The target is a DUF4325 domain-containing protein from Alphaproteobacteria, possibly just one domain of it.

Target sequence: MTEISIARDFSRTPGGRFRRHGPFSGEDFRERHLEGALVAALKSGEPIVIQFDGVAGLPSSFLEEAFGGLVRRHPNESVVRLLQFSATERALLPYVALAKQYVQEAAVSA

Starting 91-residue minibinder: SKNEKKKEFLLKFLAGMIKKLKKKGKKELAKTIAKLYKLVKKIDPDLILQMMTMVVMDLEELAQDDDDDNKEDVKKFLNEAKYVKQVLENQ

Predicted structure:
């Protein structure tokens, strides 16, 4: 099991969709953290757990590019099964729900 | 409840933006704002301040990314959204 903490391993305040929108974008997170973790998870069969605790705020576009984008770039059914989203703070539950929704929407469109 | 009223206000604010953008013929920008509307509509009213923060951040991104024709409209909406967020935080 691989755990990636957005707050600890990337940013407490991620940016928008693309690198042109600034540092810590969804594109940046996907390419720097998610792509490598996906390669390992596909080989091991163990999930990638995305930890939201500690995040102070993020735009919806970050979530869509990071997680929706991952599914679109890897139209393999296993990506959807391998991504898990976690938060213990109630204020972060909307982000978890949106990440799950974007993953599901991207999988349907593939 | 107080949070249900805050959610209703935010939804009306976003709907007004969509209507204004459609009248100006800015259909793609209106579609983008409509996606934010749908996100806010699904969220538990008790979490509305977190959603307002996200909306402000998405509008900030749009203000960076749009061409000159859209920038003034998005900046105006962003300023209104920031004001609304401050009011909601102080209640």
């Amino acid at each position: 099991m691989t755990e990636i903490s957005i707050a600890r391993d990337f940013s407490r305040t991620p940016g928008g969709r693309f690198r042109r929108h600034g540092p810590f974008s969804g594109e940046d997170f996907r390419e720097r953290h998610l792509e490598g973790a996906l390669v390992a998870a596909l080989k091991s069969g163990e999930p990638i757990v995305i930890q939201f605790d500690g995040v102070a705020g993020l735009p919806s576009s970050f979530l869509e590019e990071a997680f929706g984008g991952l599914v679109r770039r890897h139209p393999n059914e296993s990506v959807v099964r391998l991504l898990q989203f976690s938060a213990t703070e109630r204020a972060l539950l909307p982000y978890v729900a949106l990440a799950k929704q974007y993953v599901q929407e991207a999988a349907v469109s593939a | 409840s107080k949070n249900e009223k805050k959610k209703e206000f935010l939804l009306k604010f976003l709907a007004g933006m969509i209507k204004k953008l459609k009248k100006k013929g800015k259909k793609e920008l209106a579609k983008t704002i409509a996606k934010l509307y749908k996100l806010v509509k699904k969220i538990d009213p008790d979490l509305i301040l977190q959603m307002m923060t996200m909306v402000v951040m998405d509008l900030e991104e749009l203000a960076q990314d749009d061409d000159d024709d859209n920038k003034e409209d998005v900046k105006k909406f962003l300023n209104e959204a920031k004001y609304v967020k401050q009011v909601l935080e102080n209640q």

The target's site comprised a loop (G57, L58, P59) leading into S60 and S61, a patch formed by G16, R20 and H21, and a helical stretch from R90 to E105. Nothing was measured in the lab: the structures were computed, and every effect was judged from them. Each round altered the parent sequence, meaning the best design so far, and changes always refer to binder residues.

## Round 1: M51V+M54S

Basically, M51V+M54S pushed predicted binding sharply downward. In binder helix 3, M54 had rested against target P59, S60, Y95 and L98, whereas serine offered only a hydrogen bond to the backbone of target L58. Position 51 grazed target P94 either way, so lost packing at 54 seemed the likelier cause.

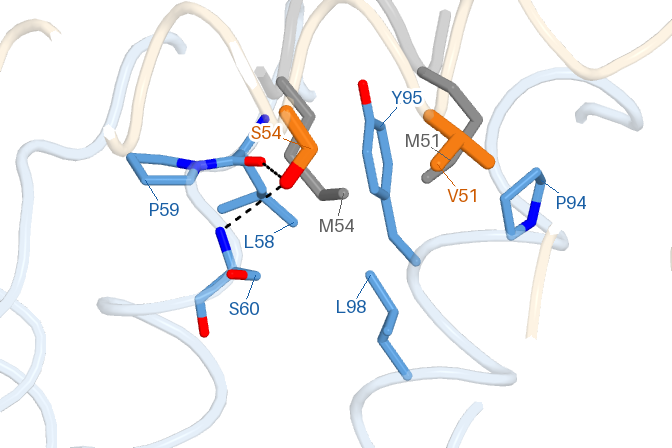
M54S and M51V near target P59, P94, Y95 and L98, with old side chains gray, new ones orange and target residues blue. The close-ups each come from a single predicted structure, whose polar contacts are dashed; only those that persist from model to model count as bonds in the text.

## Round 2: K20R+Q50V

As for K20R+Q50V, the binder ended up binding better in the model, and both changes were carried forward. Binder position 20, in helix 1, made no lasting contact. In helix 3, Q50 had lain against target A91, while valine met P94 and Y95, plausibly suiting that nonpolar surface. Binder K35 also gained a salt bridge to target E105.

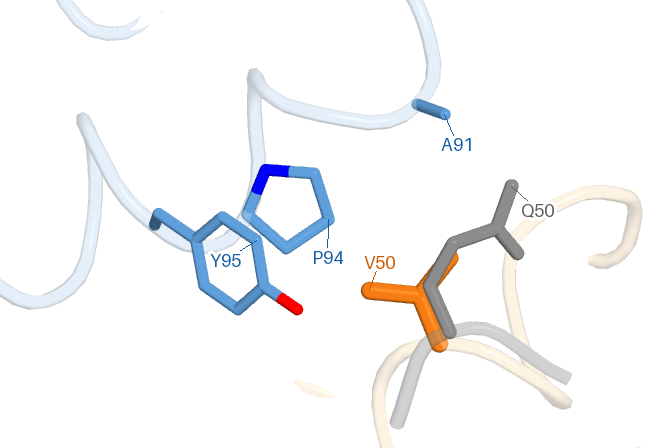
Q50V beside target A91, P94 and Y95.

## Round 3: D44N+E61V

What D44N+E61V produced was weaker predicted binding. Neutralizing binder loop residue D44 removed its salt bridge to target R90. Valine at 61, in helix 3, still packed against the target but could not reproduce glutamate's hydrogen bonds to target H21, S61 and the R17 backbone. Either loss could have mattered.

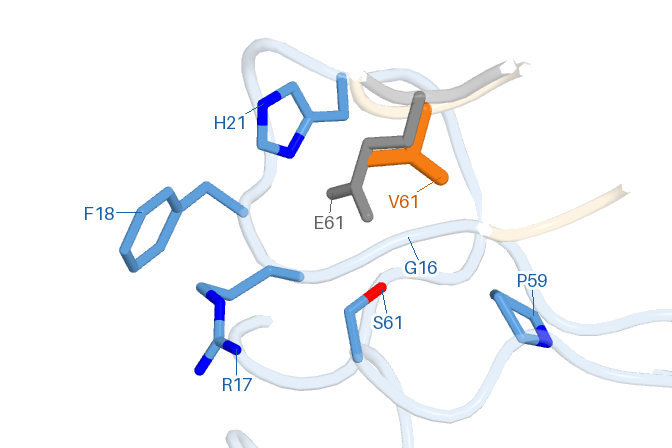
E61V among target G16, R17, H21, P59 and S61.

## Round 4: L39R+D46E

The model's output for L39R+D46E was greatly impaired binding. In binder helix 2, L39 had covered target P94; arginine instead touched L98 and hydrogen-bonded to S60 and Y102. Salt bridges from binder positions 46 and 35 to target R90 and E105 disappeared. A charge may have been unwelcome on this hydrophobic patch.

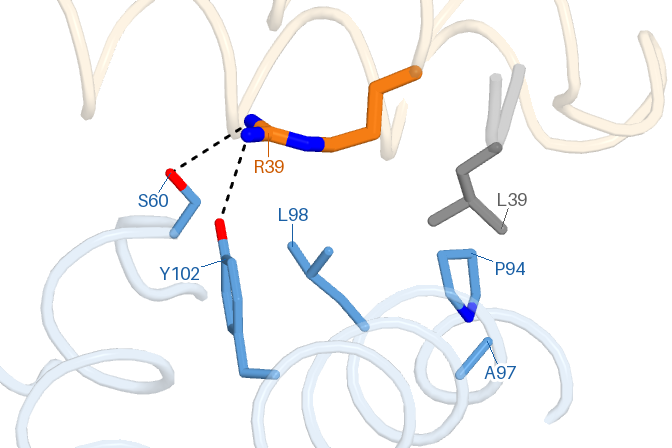
L39R with target S60, P94, L98 and Y102.

## Round 5: T32M+D58H

For T32M+D58H, the predicted consequence for complex formation was a large loss. Binder T32, in helix 2, had only skimmed the target, but D58, in helix 3, had hydrogen-bonded to target S60 and the backbone of S60 and S61. The variant could not be placed reliably, leaving its contacts unknown.

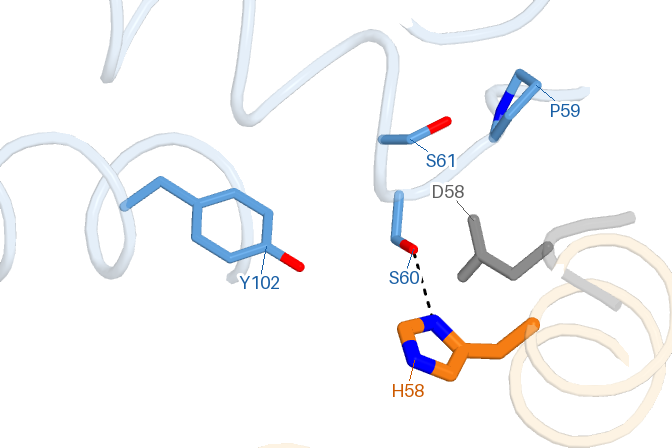
D58H near target P59, S60, S61 and Y102.

## Round 6: D46T+D58R

The D46T+D58R variant was predicted to bind far less avidly than the parent sequence. It removed both the loop carboxylate paired with target R90 and the one holding target S60 and S61. No trustworthy binding arrangement emerged, although arginine, long and positive, was presumably a poor substitute for a short hydrogen-bond acceptor.

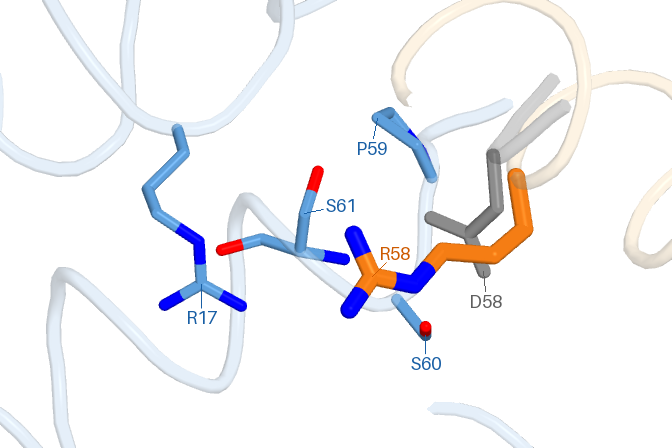
D58R, with the variant laid onto the earlier design's pose, near target R17, P59, S60 and S61.

## Round 7: D46S+D58N

Basically, D46S+D58N drove modelled binding steeply downward, and the binder's placement was again uncertain. Asparagine has nearly aspartate's shape, which suggested that target S60 and S61 favored the carboxylate itself, as backbone NH groups at the start of a helix often do. The accompanying change at 46 prevented a clean attribution.

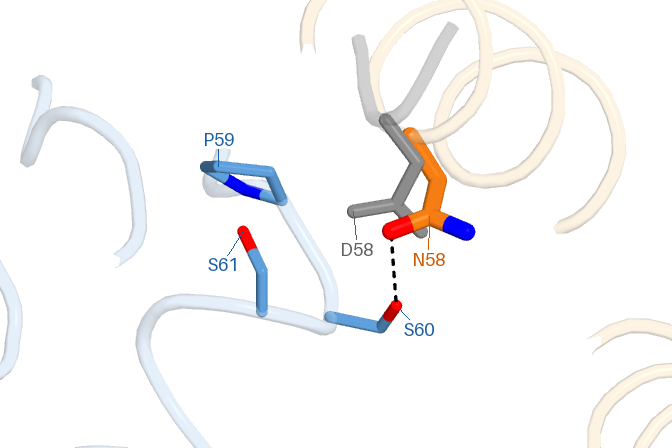
D58N beside target P59, S60 and S61.

## Round 8: L39F+D58L

As for L39F+D58L, the binder ended up with much worse predicted binding. It shifted on the target, and phenylalanine spread from target P94 onto A97 and L98. Leucine at 58 merely brushed target S60, so the extra nonpolar contact apparently could not replace aspartate's hydrogen bonds.

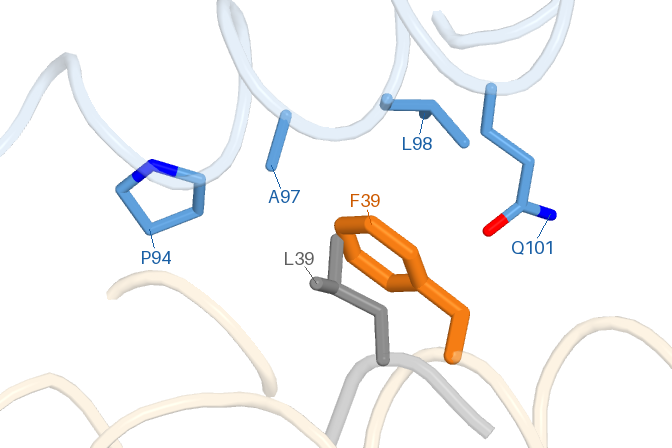
L39F with target P94, A97, L98 and Q101.

## Round 9: L39V+D65A

What L39V+D65A produced in the model was weaker binding. The smaller valine touched target L98 rather than P94. In binder helix 3, D65 had formed a salt bridge with target R20 and a hydrogen bond with H21, and alanine kept neither. The two effects could not be separated.

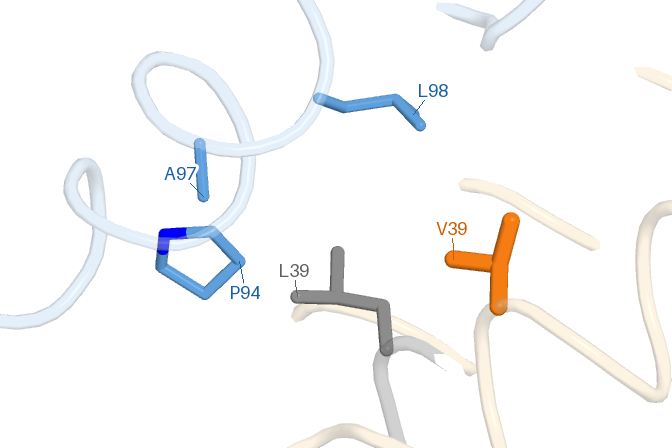
L39V near target P94, A97 and L98.

## Round 10: D46N+D65A

For D46N+D65A, the model returned severely impaired binding. Binder N46 hardly reached target R90, and A65 let go of target R20 and H21. Several helix 2 contacts also vanished. Losing salt bridges at separate parts of the site may have loosened the whole interface.

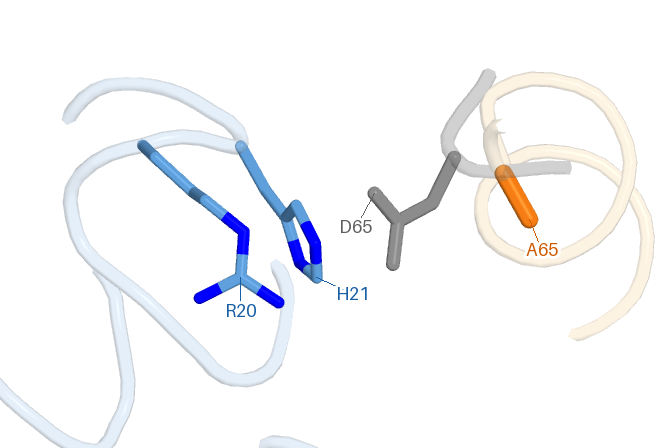
D65A beside target R20 and H21.

## Round 11: M54I+D58R

The computed consequence of M54I+D58R was a heavy loss in complex formation. The binder moved, with isoleucine lying against target P94 and Y95 and no longer P59. Arginine hydrogen-bonded to target Y102 instead of S60 and S61, again consistent with a need for aspartate at 58.

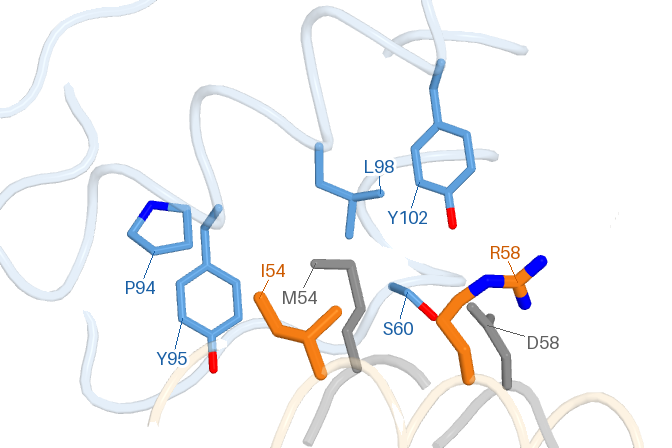
M54I and D58R, with the old binder laid onto the new pose, near target S60, P94, Y95 and Y102.

## Round 12: K35R+D46E

The K35R+D46E variant was expected to bind about as well as the parent sequence, and was not kept. Arginine in helix 2 preserved the salt bridge to target E105 and added contact with Y102. Binder position 46 lost its bridge to target R90, suggesting that this pairing was dispensable or was compensated for.

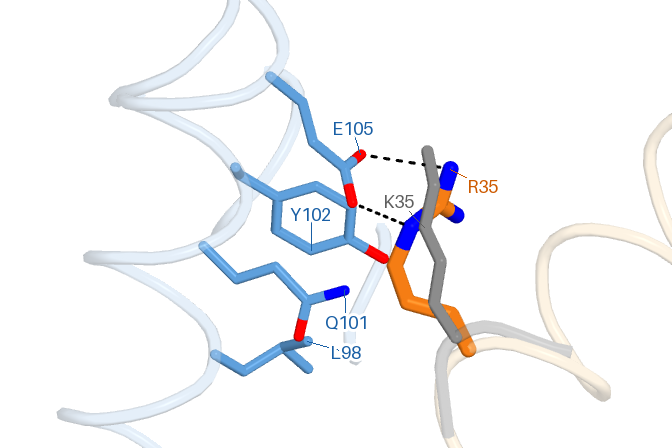
K35R with target L98, Q101, Y102 and E105.

## Round 13: L62A+D65N

Basically, L62A+D65N pushed predicted binding upward, giving a new parent sequence. Binder position 62, in helix 3, had no stable target contact before or after. N65 stayed against target H21 but gave up the salt bridge to R20, and binder E61 lost its hold on H21. These contacts did not explain the gain.

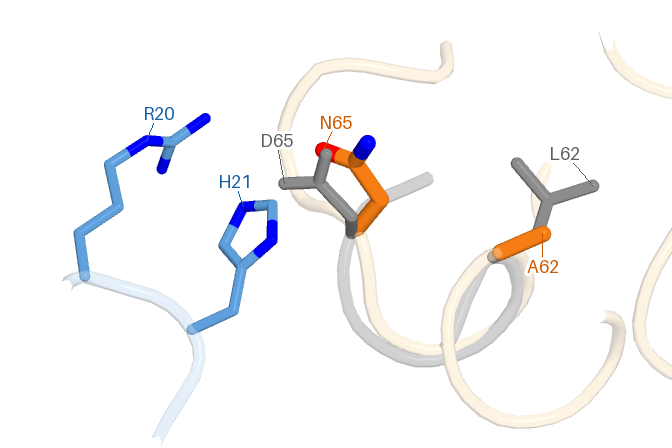
D65N and L62A with target R20 and H21.

## Round 14: M57I+E61D

As for M57I+E61D, the binder was modelled as binding better, and both changes were kept. Isoleucine retained methionine's contacts with target G57, L58 and P59. The shorter acid at 61 left target G16 and R17 for P59 while still hydrogen-bonding to S61. Less flexible side chains may have suited this loop, though neither change was tested alone.

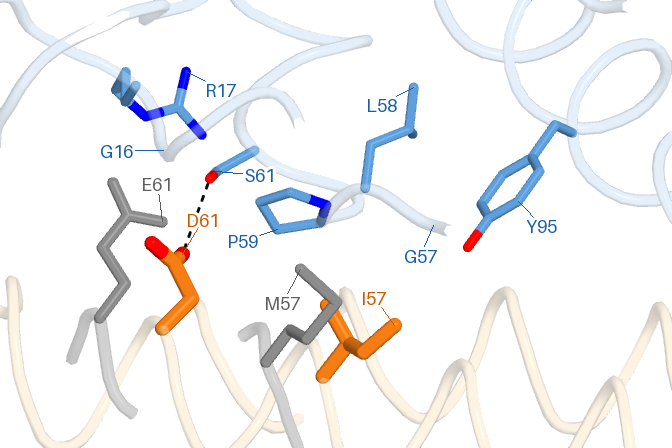
M57I and E61D among target G16, R17, G57, L58, P59 and S61.

## Round 15: M51L+L88I

What M51L+L88I produced was essentially unaltered predicted binding, so the parent sequence stood. Leucine sat against target P94 as methionine had, and binder position 88, in helix 4, stayed out of the interface. Binder L39 lost contact with P94 at no evident net cost.

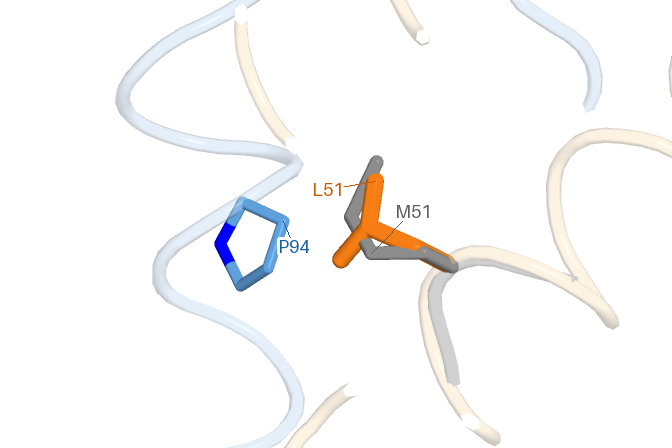
M51L beside target P94.

## Round 16: L47W+D67R

The model reported impaired binding for L47W+D67R. Both changes lay in binder loops. Tryptophan extended leucine's contact with target R90 to A91, but binder D44 lost its salt bridge to R90. At 67, a salt bridge to target R20 became a close pairing of positive charges. Either electrostatic penalty could have been responsible.

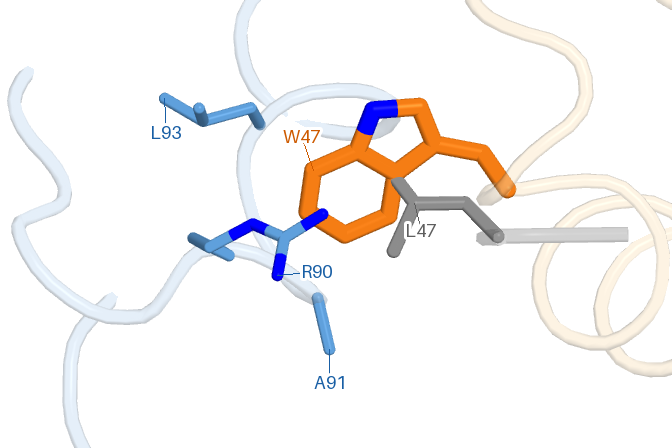
L47W near target R90, A91 and L93.

## Round 17: I43F+N79S

For complex formation, I43F+N79S made no appreciable predicted difference and was not adopted. In the binder loop, phenylalanine reached target L93 and A97 as well as P94, which isoleucine already touched. Binder D46 gained a salt bridge to target R90 as L47 lost contact with it. Position 79, in helix 4, had no steady partner on the target.

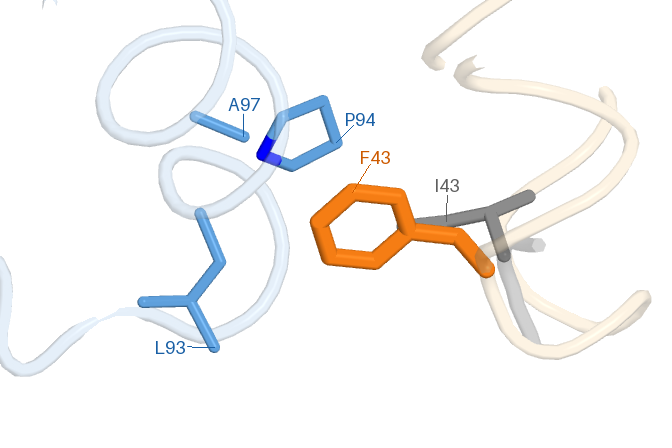
I43F with target L93, P94 and A97.

## Round 18: I43F+P45A

The I43F+P45A variant was predicted to bind about as avidly as the parent sequence, which was retained. Phenylalanine again covered target L93, P94 and A97, while binder loop position 45 did not engage the target. Broader contact here appeared to bring no net benefit.

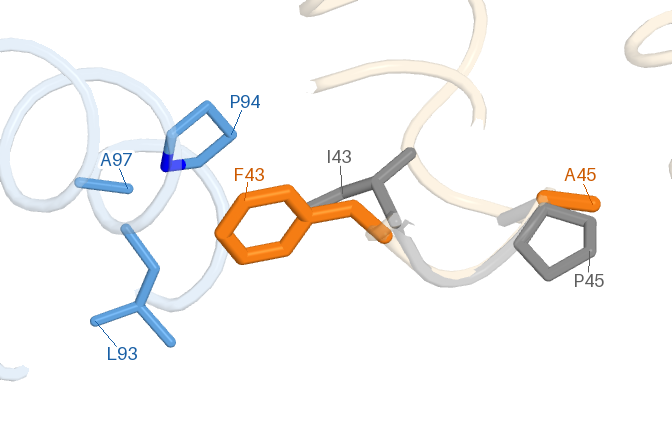
I43F and P45A near target L93, P94 and A97.

## The final design

The best design came from round 14. It carried K20R+Q50V+M57I+E61D+L62A+D65N and was predicted to bind far better than the start, with a confidently modelled interface.

Final sequence: SKNEKKKEFLLKFLAGMIKRLKKKGKKELAKTIAKLYKLVKKIDPDLILVMMTMVVIDLEDAAQNDDDDNKEDVKKFLNEAKYVKQVLENQ

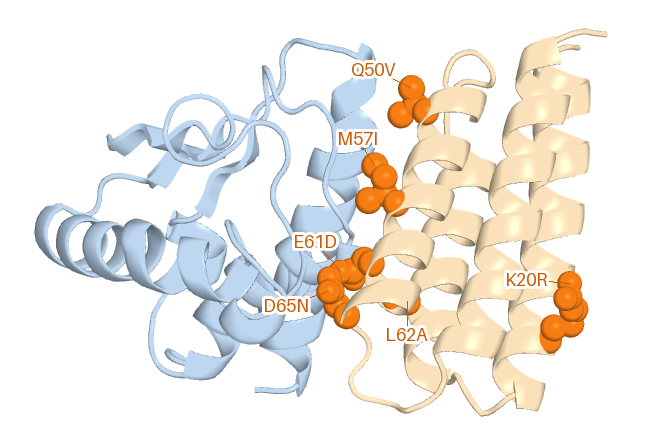
The whole final complex, with the target pale blue, the binder pale orange and side chains that differ from the start as orange spheres.

## What the target wanted

The predictions most consistently favored aspartate at binder position 58, hydrogen-bonded to target S60. Every replacement fared far worse, though each came with a second change. Nearby, they favored an acid at 61 to meet target S61, and hydrophobic side chains: I57 on the target's G57 to P59 loop, and L39, I43, V50, M51 and M54 over target A91, P94 and Y95. Around the rim, binder K35, D44 and D67 paired with target E105, R90 and R20 respectively, while neutral N65 sufficed against target H21.

With the caveat that changes came in pairs, the predictions argued against serine at 54, arginine at 39, valine at 61, alanine at 65, and a positive charge facing target R20.